# Nanobody variants against a Treponema Hpt domain protein

A loop methionine is the most distinctive residue of this site on the Hpt domain protein from Treponema, since both CDR1 and CDR3 of the starting nanobody rest against it. All structures and binding outcomes here are computed, with no measured affinities behind them.

Target sequence: MPRSILNTVSGLDMLSGDTELYETLVDSFFAENVNDKAHFASLAENATQDKGFVSFVHKTKGSAGQIGCEALYDAALALESVLRGKEAGNEAALTRVFFKIYDETFSALRQYRKRI

Starting binder: ELQLVESGGGLVQAGGSLTVSCAASGFTISDVLMGWSRQAPGKERELVAAISVNGLKIYADTVKGRFTISRDNAKNTLYLQMNSLKPEDTAMYYCAAFAADPDDDDKRPRLYWGQGTQVTVSG

Predicted structure:
């Protein structure tokens, strides 16, 4: 089945369903990730040449996983695996998919975090 | 192999302090959401504290101000410092990780638990 852009039920699993704590994690993701994403997105496919990019992708994977951004988690995992040499793949194509899914995820999370 | 091993539980007087530890192996604790939950006899397991990938610390209202979660990335170990302990804090304390097993074909994060460490507060 296609993976969801945002699955808040899955993201709440460790938090025992506490929506205020979940919203805090969502806010933390945006406070700590958005500037780096803007930087690497401005480099487009050249982002893969920046040594900080794999660290950014890794951190995005972790944040996506903990809040239930399933499609972004999968895109970040696939891209990171190739960037670290663990899997064969097309870095440029995976980077484009990653940013596309990121933008879709950001839109979904922005609707969710209207309380700020 | 993903493993979580708690230690440091014991018997302590009300008003006392105790630190429990969770040694993790098979993954890097700073890569995942980590936390502590507890289960008292006859009650459901409840979240006590969590620490996010980015270091944000989250506490249940019942322990806020008394407990501190922390991690030592060099030792790959999670801690819970418990101060001003009350008899109501008596429980089995479980370390938890929301982590992906790198050997699993699915590679999806799942909730993993240790076997727990008993904390008993008397008085």

Numbering is sequential along each chain and follows no antibody scheme. Binder L33 and L111 meet that methionine, M14, while binder D31 hydrogen-bonds to target H58. CDR2 lies against helices bearing target L21, L25 and Q66, and CDR3 reaches target R3 and Y73. Each variant is compared with the parent sequence, the best design so far, which changes only where stated.

(1) F98D likely binds far more tightly than the parent sequence, according to the prediction. In CDR3, the phenylalanine lies against target G65 and Q66, whereas aspartate only grazes them and M14. Binder L33 gains contact with target L25 and framework L47 gains a backbone hydrogen bond to target S16, although binder L56 leaves target T24. Removing the ring may let the binder seat better. F98D is carried forward.

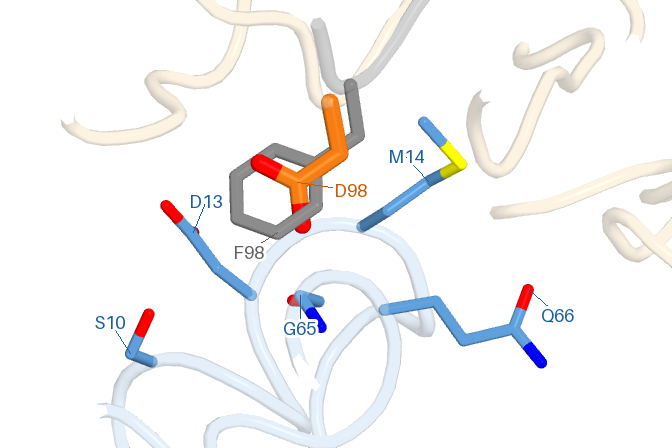
F98D near target S10, D13, M14, G65 and Q66, with the old side chain gray, the new one orange and target residues blue. Only one of the repeated predictions is pictured each time, with dashes for its possible hydrogen bonds; the text follows the consensus of the predictions, so the two can differ.

(2) If the binder carries G35W, it is predicted to bind far less strongly. This CDR1 glycine just reaches target M14, and the variant yields no reliable bound structure. There is probably no room for tryptophan here.

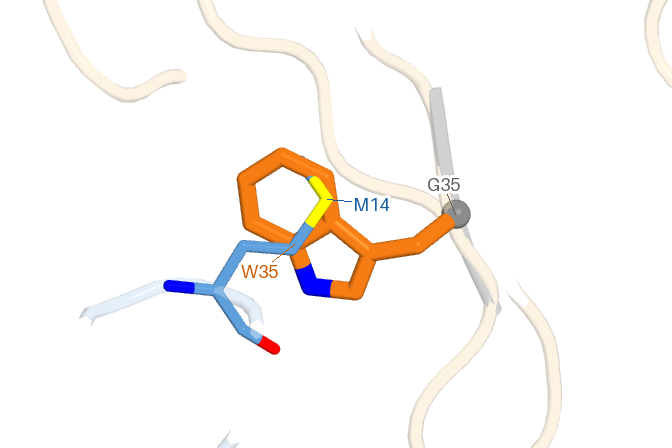
G35W beside target M14, with the variant laid onto the earlier design's pose.

(3) In our computational screen, R108A is predicted to leave binding about unchanged. The CDR3 arginine leans on target R3, another positive side chain, which alanine scarcely reaches. Lost packing and relieved repulsion may cancel, or both may be minor.

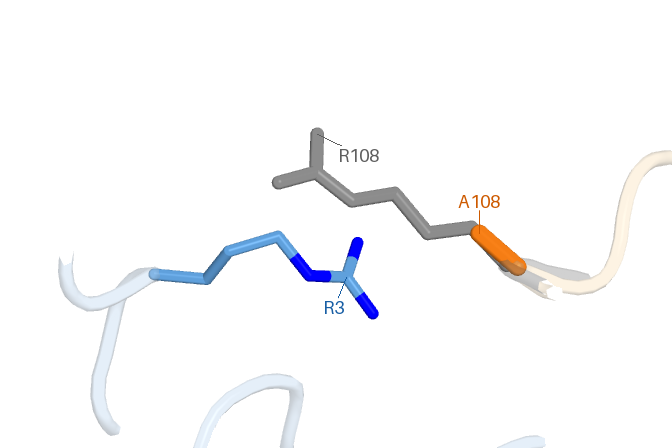
R108A beside target R3.

(4) R108W gives a binder predicted to be looser than the parent sequence. Tryptophan removes the like-charge pairing, still touches target R3 and spreads onto G68, C69, E70 and Y73. Binder L56 regains target T24, while binder L33 loses target L25. The broader contact does not explain the decline, though the bulky ring may shift the binder unfavorably.

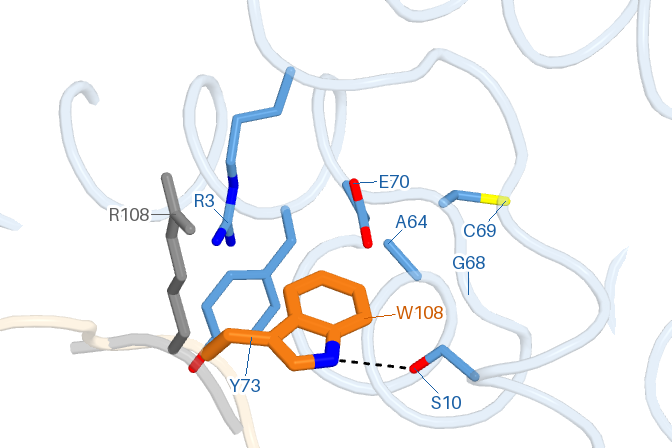
R108W among target R3, G68, C69, E70 and Y73.

(5) With I58V, the binder is expected to hold the target about as strongly. In CDR2, isoleucine sits against target L21 and L25. The shorter valine keeps L21 and trades L25 for T24, which binder L56 also touches. A smaller hydrophobic residue appears adequate for this helical patch.

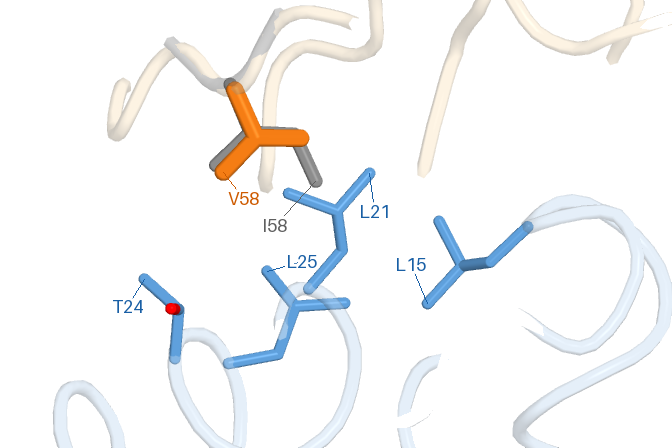
I58V facing target L15, L21, T24 and L25.

(6) Our screen predicts that D31R greatly weakens binding. The CDR1 aspartate rests against target H58 and hydrogen-bonds to it, whereas the arginine variant cannot be placed with confidence. A long, positive hydrogen-bond donor is probably a poor substitute for a short acceptor beside this histidine.

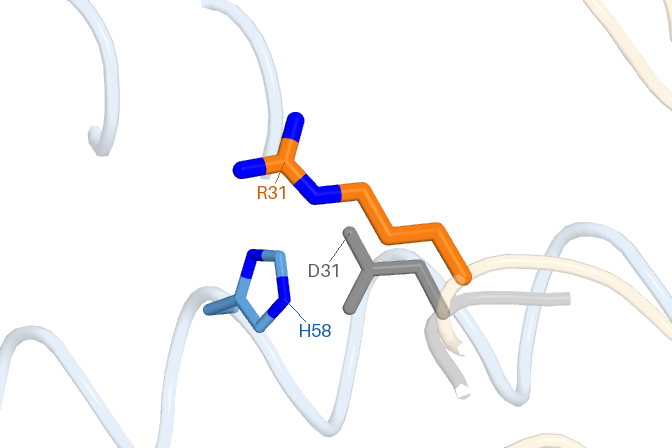
D31R beside target H58.

(7) I58L is modelled as tighter than the parent sequence. Leucine retains target L21 and L25 and adds T24. Binder L56 also meets target T24, while binder L33 loses target L25. Leucine's branching seems to suit this largely nonpolar patch, which isoleucine and valine each cover only partly. I58L joins F98D in the parent sequence.

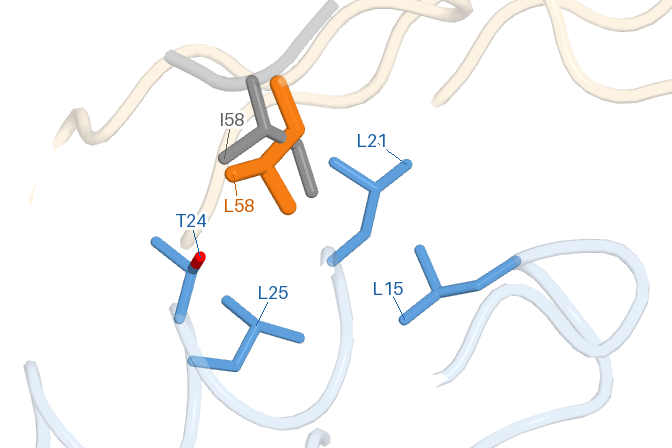
I58L facing target L15, L21, T24 and L25.

(8) If V53H is introduced, predicted binding stays about as strong. Histidine preserves this CDR2 position's packing against target G62 and Q66 and its backbone hydrogen bond to Q66, adding contact with K59 and hydrogen bonds to S63. Binder K107, however, loses target Y73 and L77. That loss, or the cost of burying a polar ring, may offset the gains.

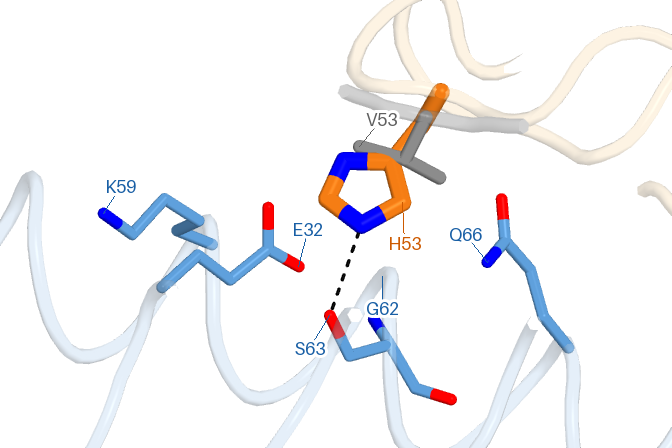
V53H among target E32, K59, G62, S63 and Q66.

(9) In the screen, R108K is predicted to make little difference to binding. Lysine stays against target R3 without the close approach of like charges. Binder L56 leaves target T24, and binder K107 loses its backbone hydrogen bond to target Y73. As with alanine, easing the repulsion brings no evident net benefit.

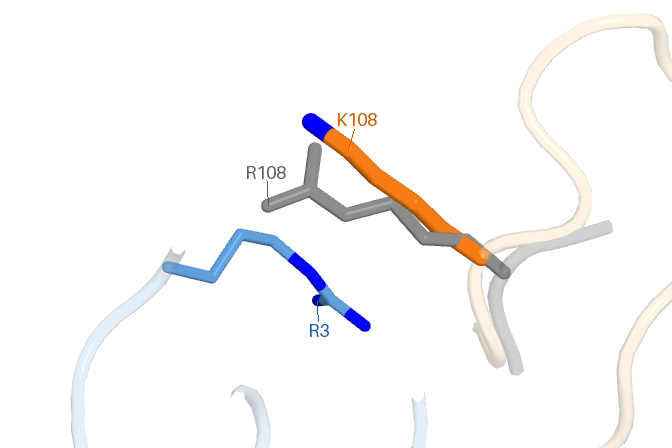
R108K beside target R3.

(10) A97I is computed to bind more loosely than the parent sequence. Both side chains at this CDR3 position only brush target M14, so the contacts offer no explanation. The larger residue may crowd the base of the binder's own loop.

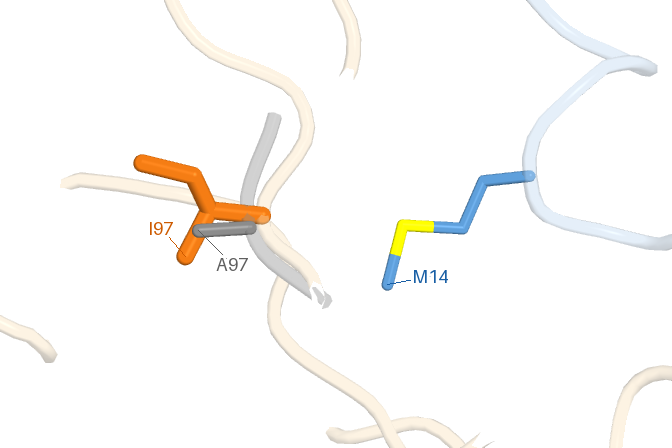
A97I beside target M14.

(11) With P109F, the binder is predicted to bind about as strongly. The CDR3 proline rests on target Y73, and phenylalanine keeps that contact while adding G65. Binder K107 loses target Y73 and L77, and the charge of binder R108 no longer lies close to target R3. These changes appear to balance.

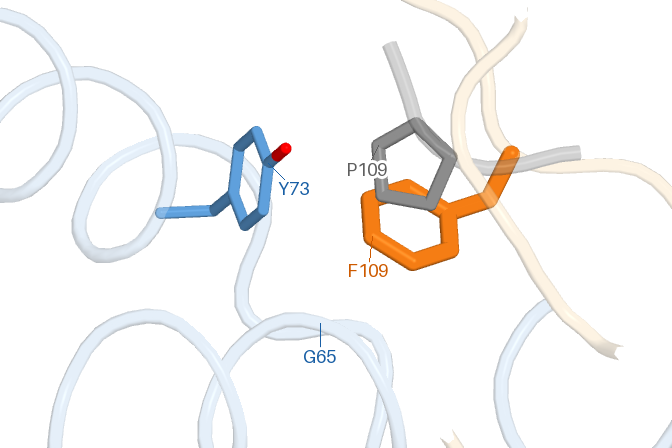
P109F near target G65 and Y73.

(12) Our calculations predict that K107H leaves binding essentially unchanged. The CDR3 lysine touches target L77 and makes a backbone hydrogen bond to Y73, whereas histidine hardly reaches either. A hydrogen bond from binder N54 to target E32 also disappears, suggesting that these interactions contribute little.

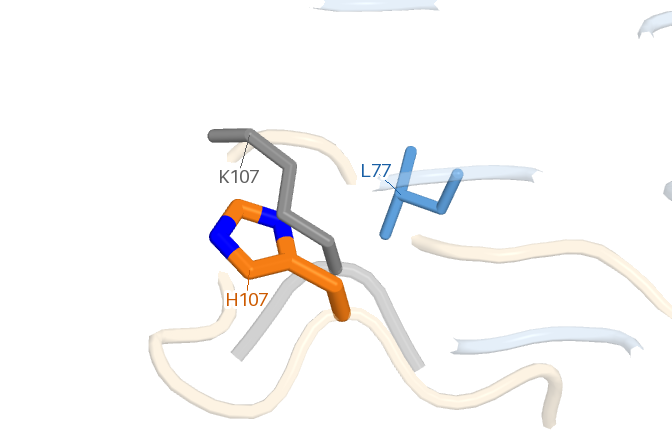
K107H beside target L77.

(13) A97L is predicted to be far looser than the parent sequence. Leucine, like alanine, only skims target M14, but contacts further along CDR3 change. Binder K107 and P109 lose their interactions with target Y73, binder A100 settles against it, and binder R108 stops packing against target R3. Together with A97I, this suggests that the loop accommodates bulk poorly at position 97.

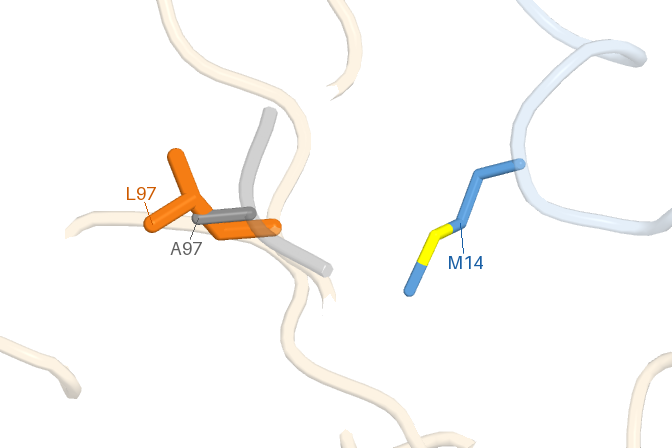
A97L beside target M14.

(14) If the binder carries A100S, it is expected to bind about as strongly. Either CDR3 side chain makes only glancing contact with target Y73, and the added hydroxyl apparently finds no partner on the target.

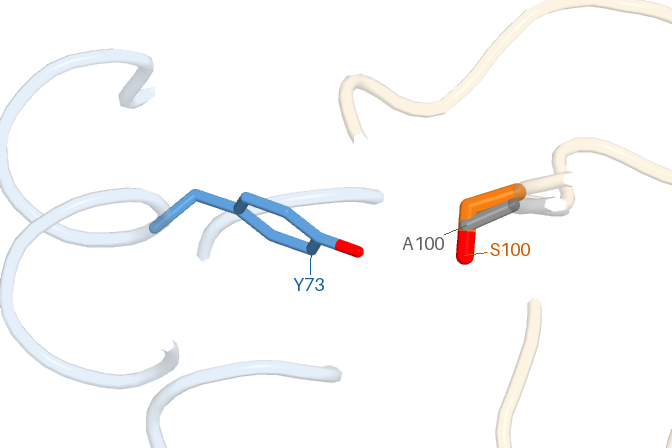
A100S beside target Y73.

(15) In our screen, L58Q is predicted to weaken binding sharply. Leucine covers target L21, T24 and L25, while the glutamine variant has no dependable modelled complex. The two side chains are similar in size, so the likely cause is a polar amide facing a hydrophobic surface.

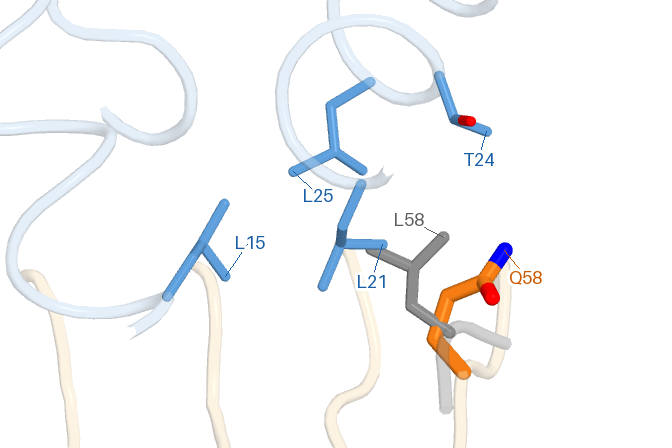
L58Q facing target L15, L21, T24 and L25.

(16) L111E is modelled as looser than the parent sequence. The CDR3 leucine lies against target D13 and M14. Glutamate keeps M14 but brings a negative charge close to D13, and binder K107 loses target L77. Repulsion between the carboxylates is a plausible cause.

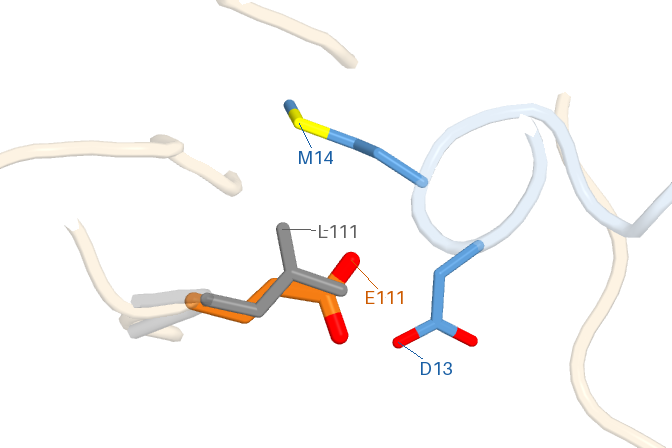
L111E near target D13 and M14.

(17) With L33M, the binder is predicted to hold the target about as strongly. The CDR1 leucine touches target M14 and Q66, and methionine extends to L15 and L25 as well. The cost of ordering a more flexible side chain may absorb any gain.

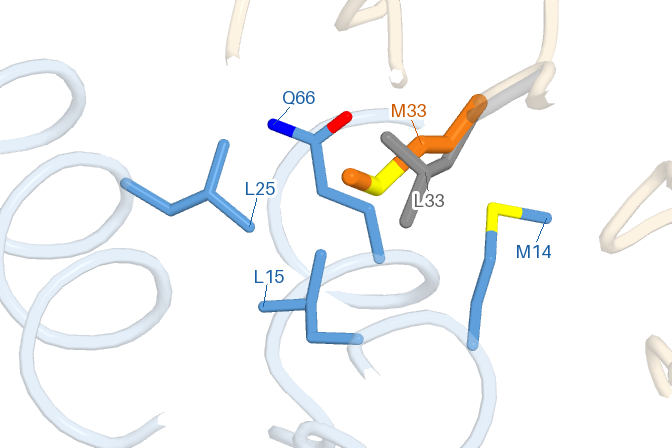
L33M among target M14, L15, L25 and Q66.

(18) The screen predicts little change in binding for N54S. In CDR2, serine keeps asparagine's hydrogen bond to target E32 but not its packing, and framework L47 gains contact with target M14. Either small polar residue seems sufficient.

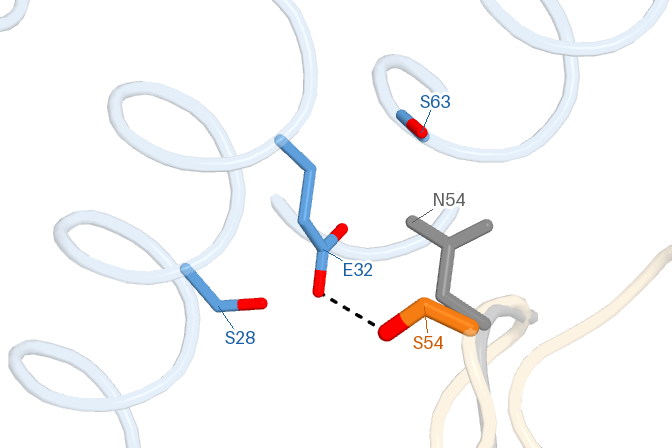
N54S near target S28, E32 and S63.

(19) P109V is predicted to bind more tightly than the parent sequence. Valine rests on target Y73, as proline does. Binder L33 regains target L25 and binder D98 closes against target M14, while binder K107 loses its backbone hydrogen bond to target Y73. Because phenylalanine brings no gain here, removing proline seems insufficient by itself, and a compact branched residue may help the loop settle. P109V is kept.

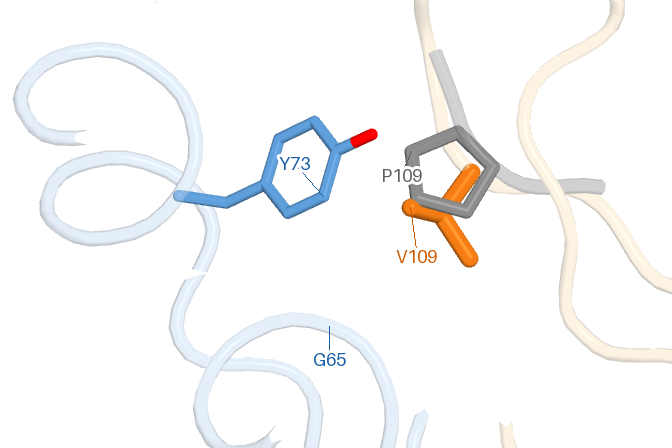
P109V near target G65 and Y73.

The best design overall combines F98D, I58L and P109V. Its interface is modelled with confidence, and its predicted binding is far better than that of the starting binder.

Final binder: ELQLVESGGGLVQAGGSLTVSCAASGFTISDVLMGWSRQAPGKERELVAAISVNGLKLYADTVKGRFTISRDNAKNTLYLQMNSLKPEDTAMYYCAADAADPDDDDKRVRLYWGQGTQVTVSG

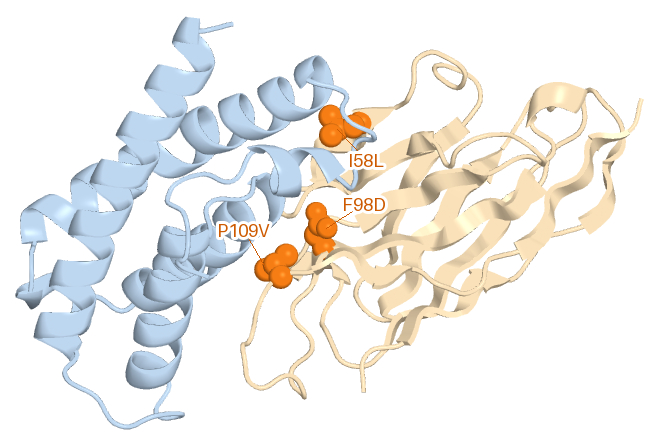
The whole final complex, with the target pale blue, the binder pale orange and side chains that differ from the start as orange spheres.

The predictions favor a binder that covers the target's nonpolar surface with moderately sized hydrophobic residues. Leucine is the best residue tried at binder position 58, against target L21, T24 and L25, and valine is the best at 109, against target Y73. Leucine or methionine at binder 33 and leucine at 111 suit target M14. Among polar contacts, binder D31 appears important for its hydrogen bond to target H58, and binder L47 and V53 supply backbone hydrogen bonds to target S16 and Q66, respectively. The substitutions tried at binder 53, 54, 100 and 107 make little predicted difference.

The predictions also favor small side chains near target M14: glycine at binder 35, alanine at 97, and aspartate over phenylalanine at 98. They disfavor bulk at those positions, glutamine at 58, arginine at 31, a negative charge at 111 beside target D13, and tryptophan at binder 108 despite its wider contact.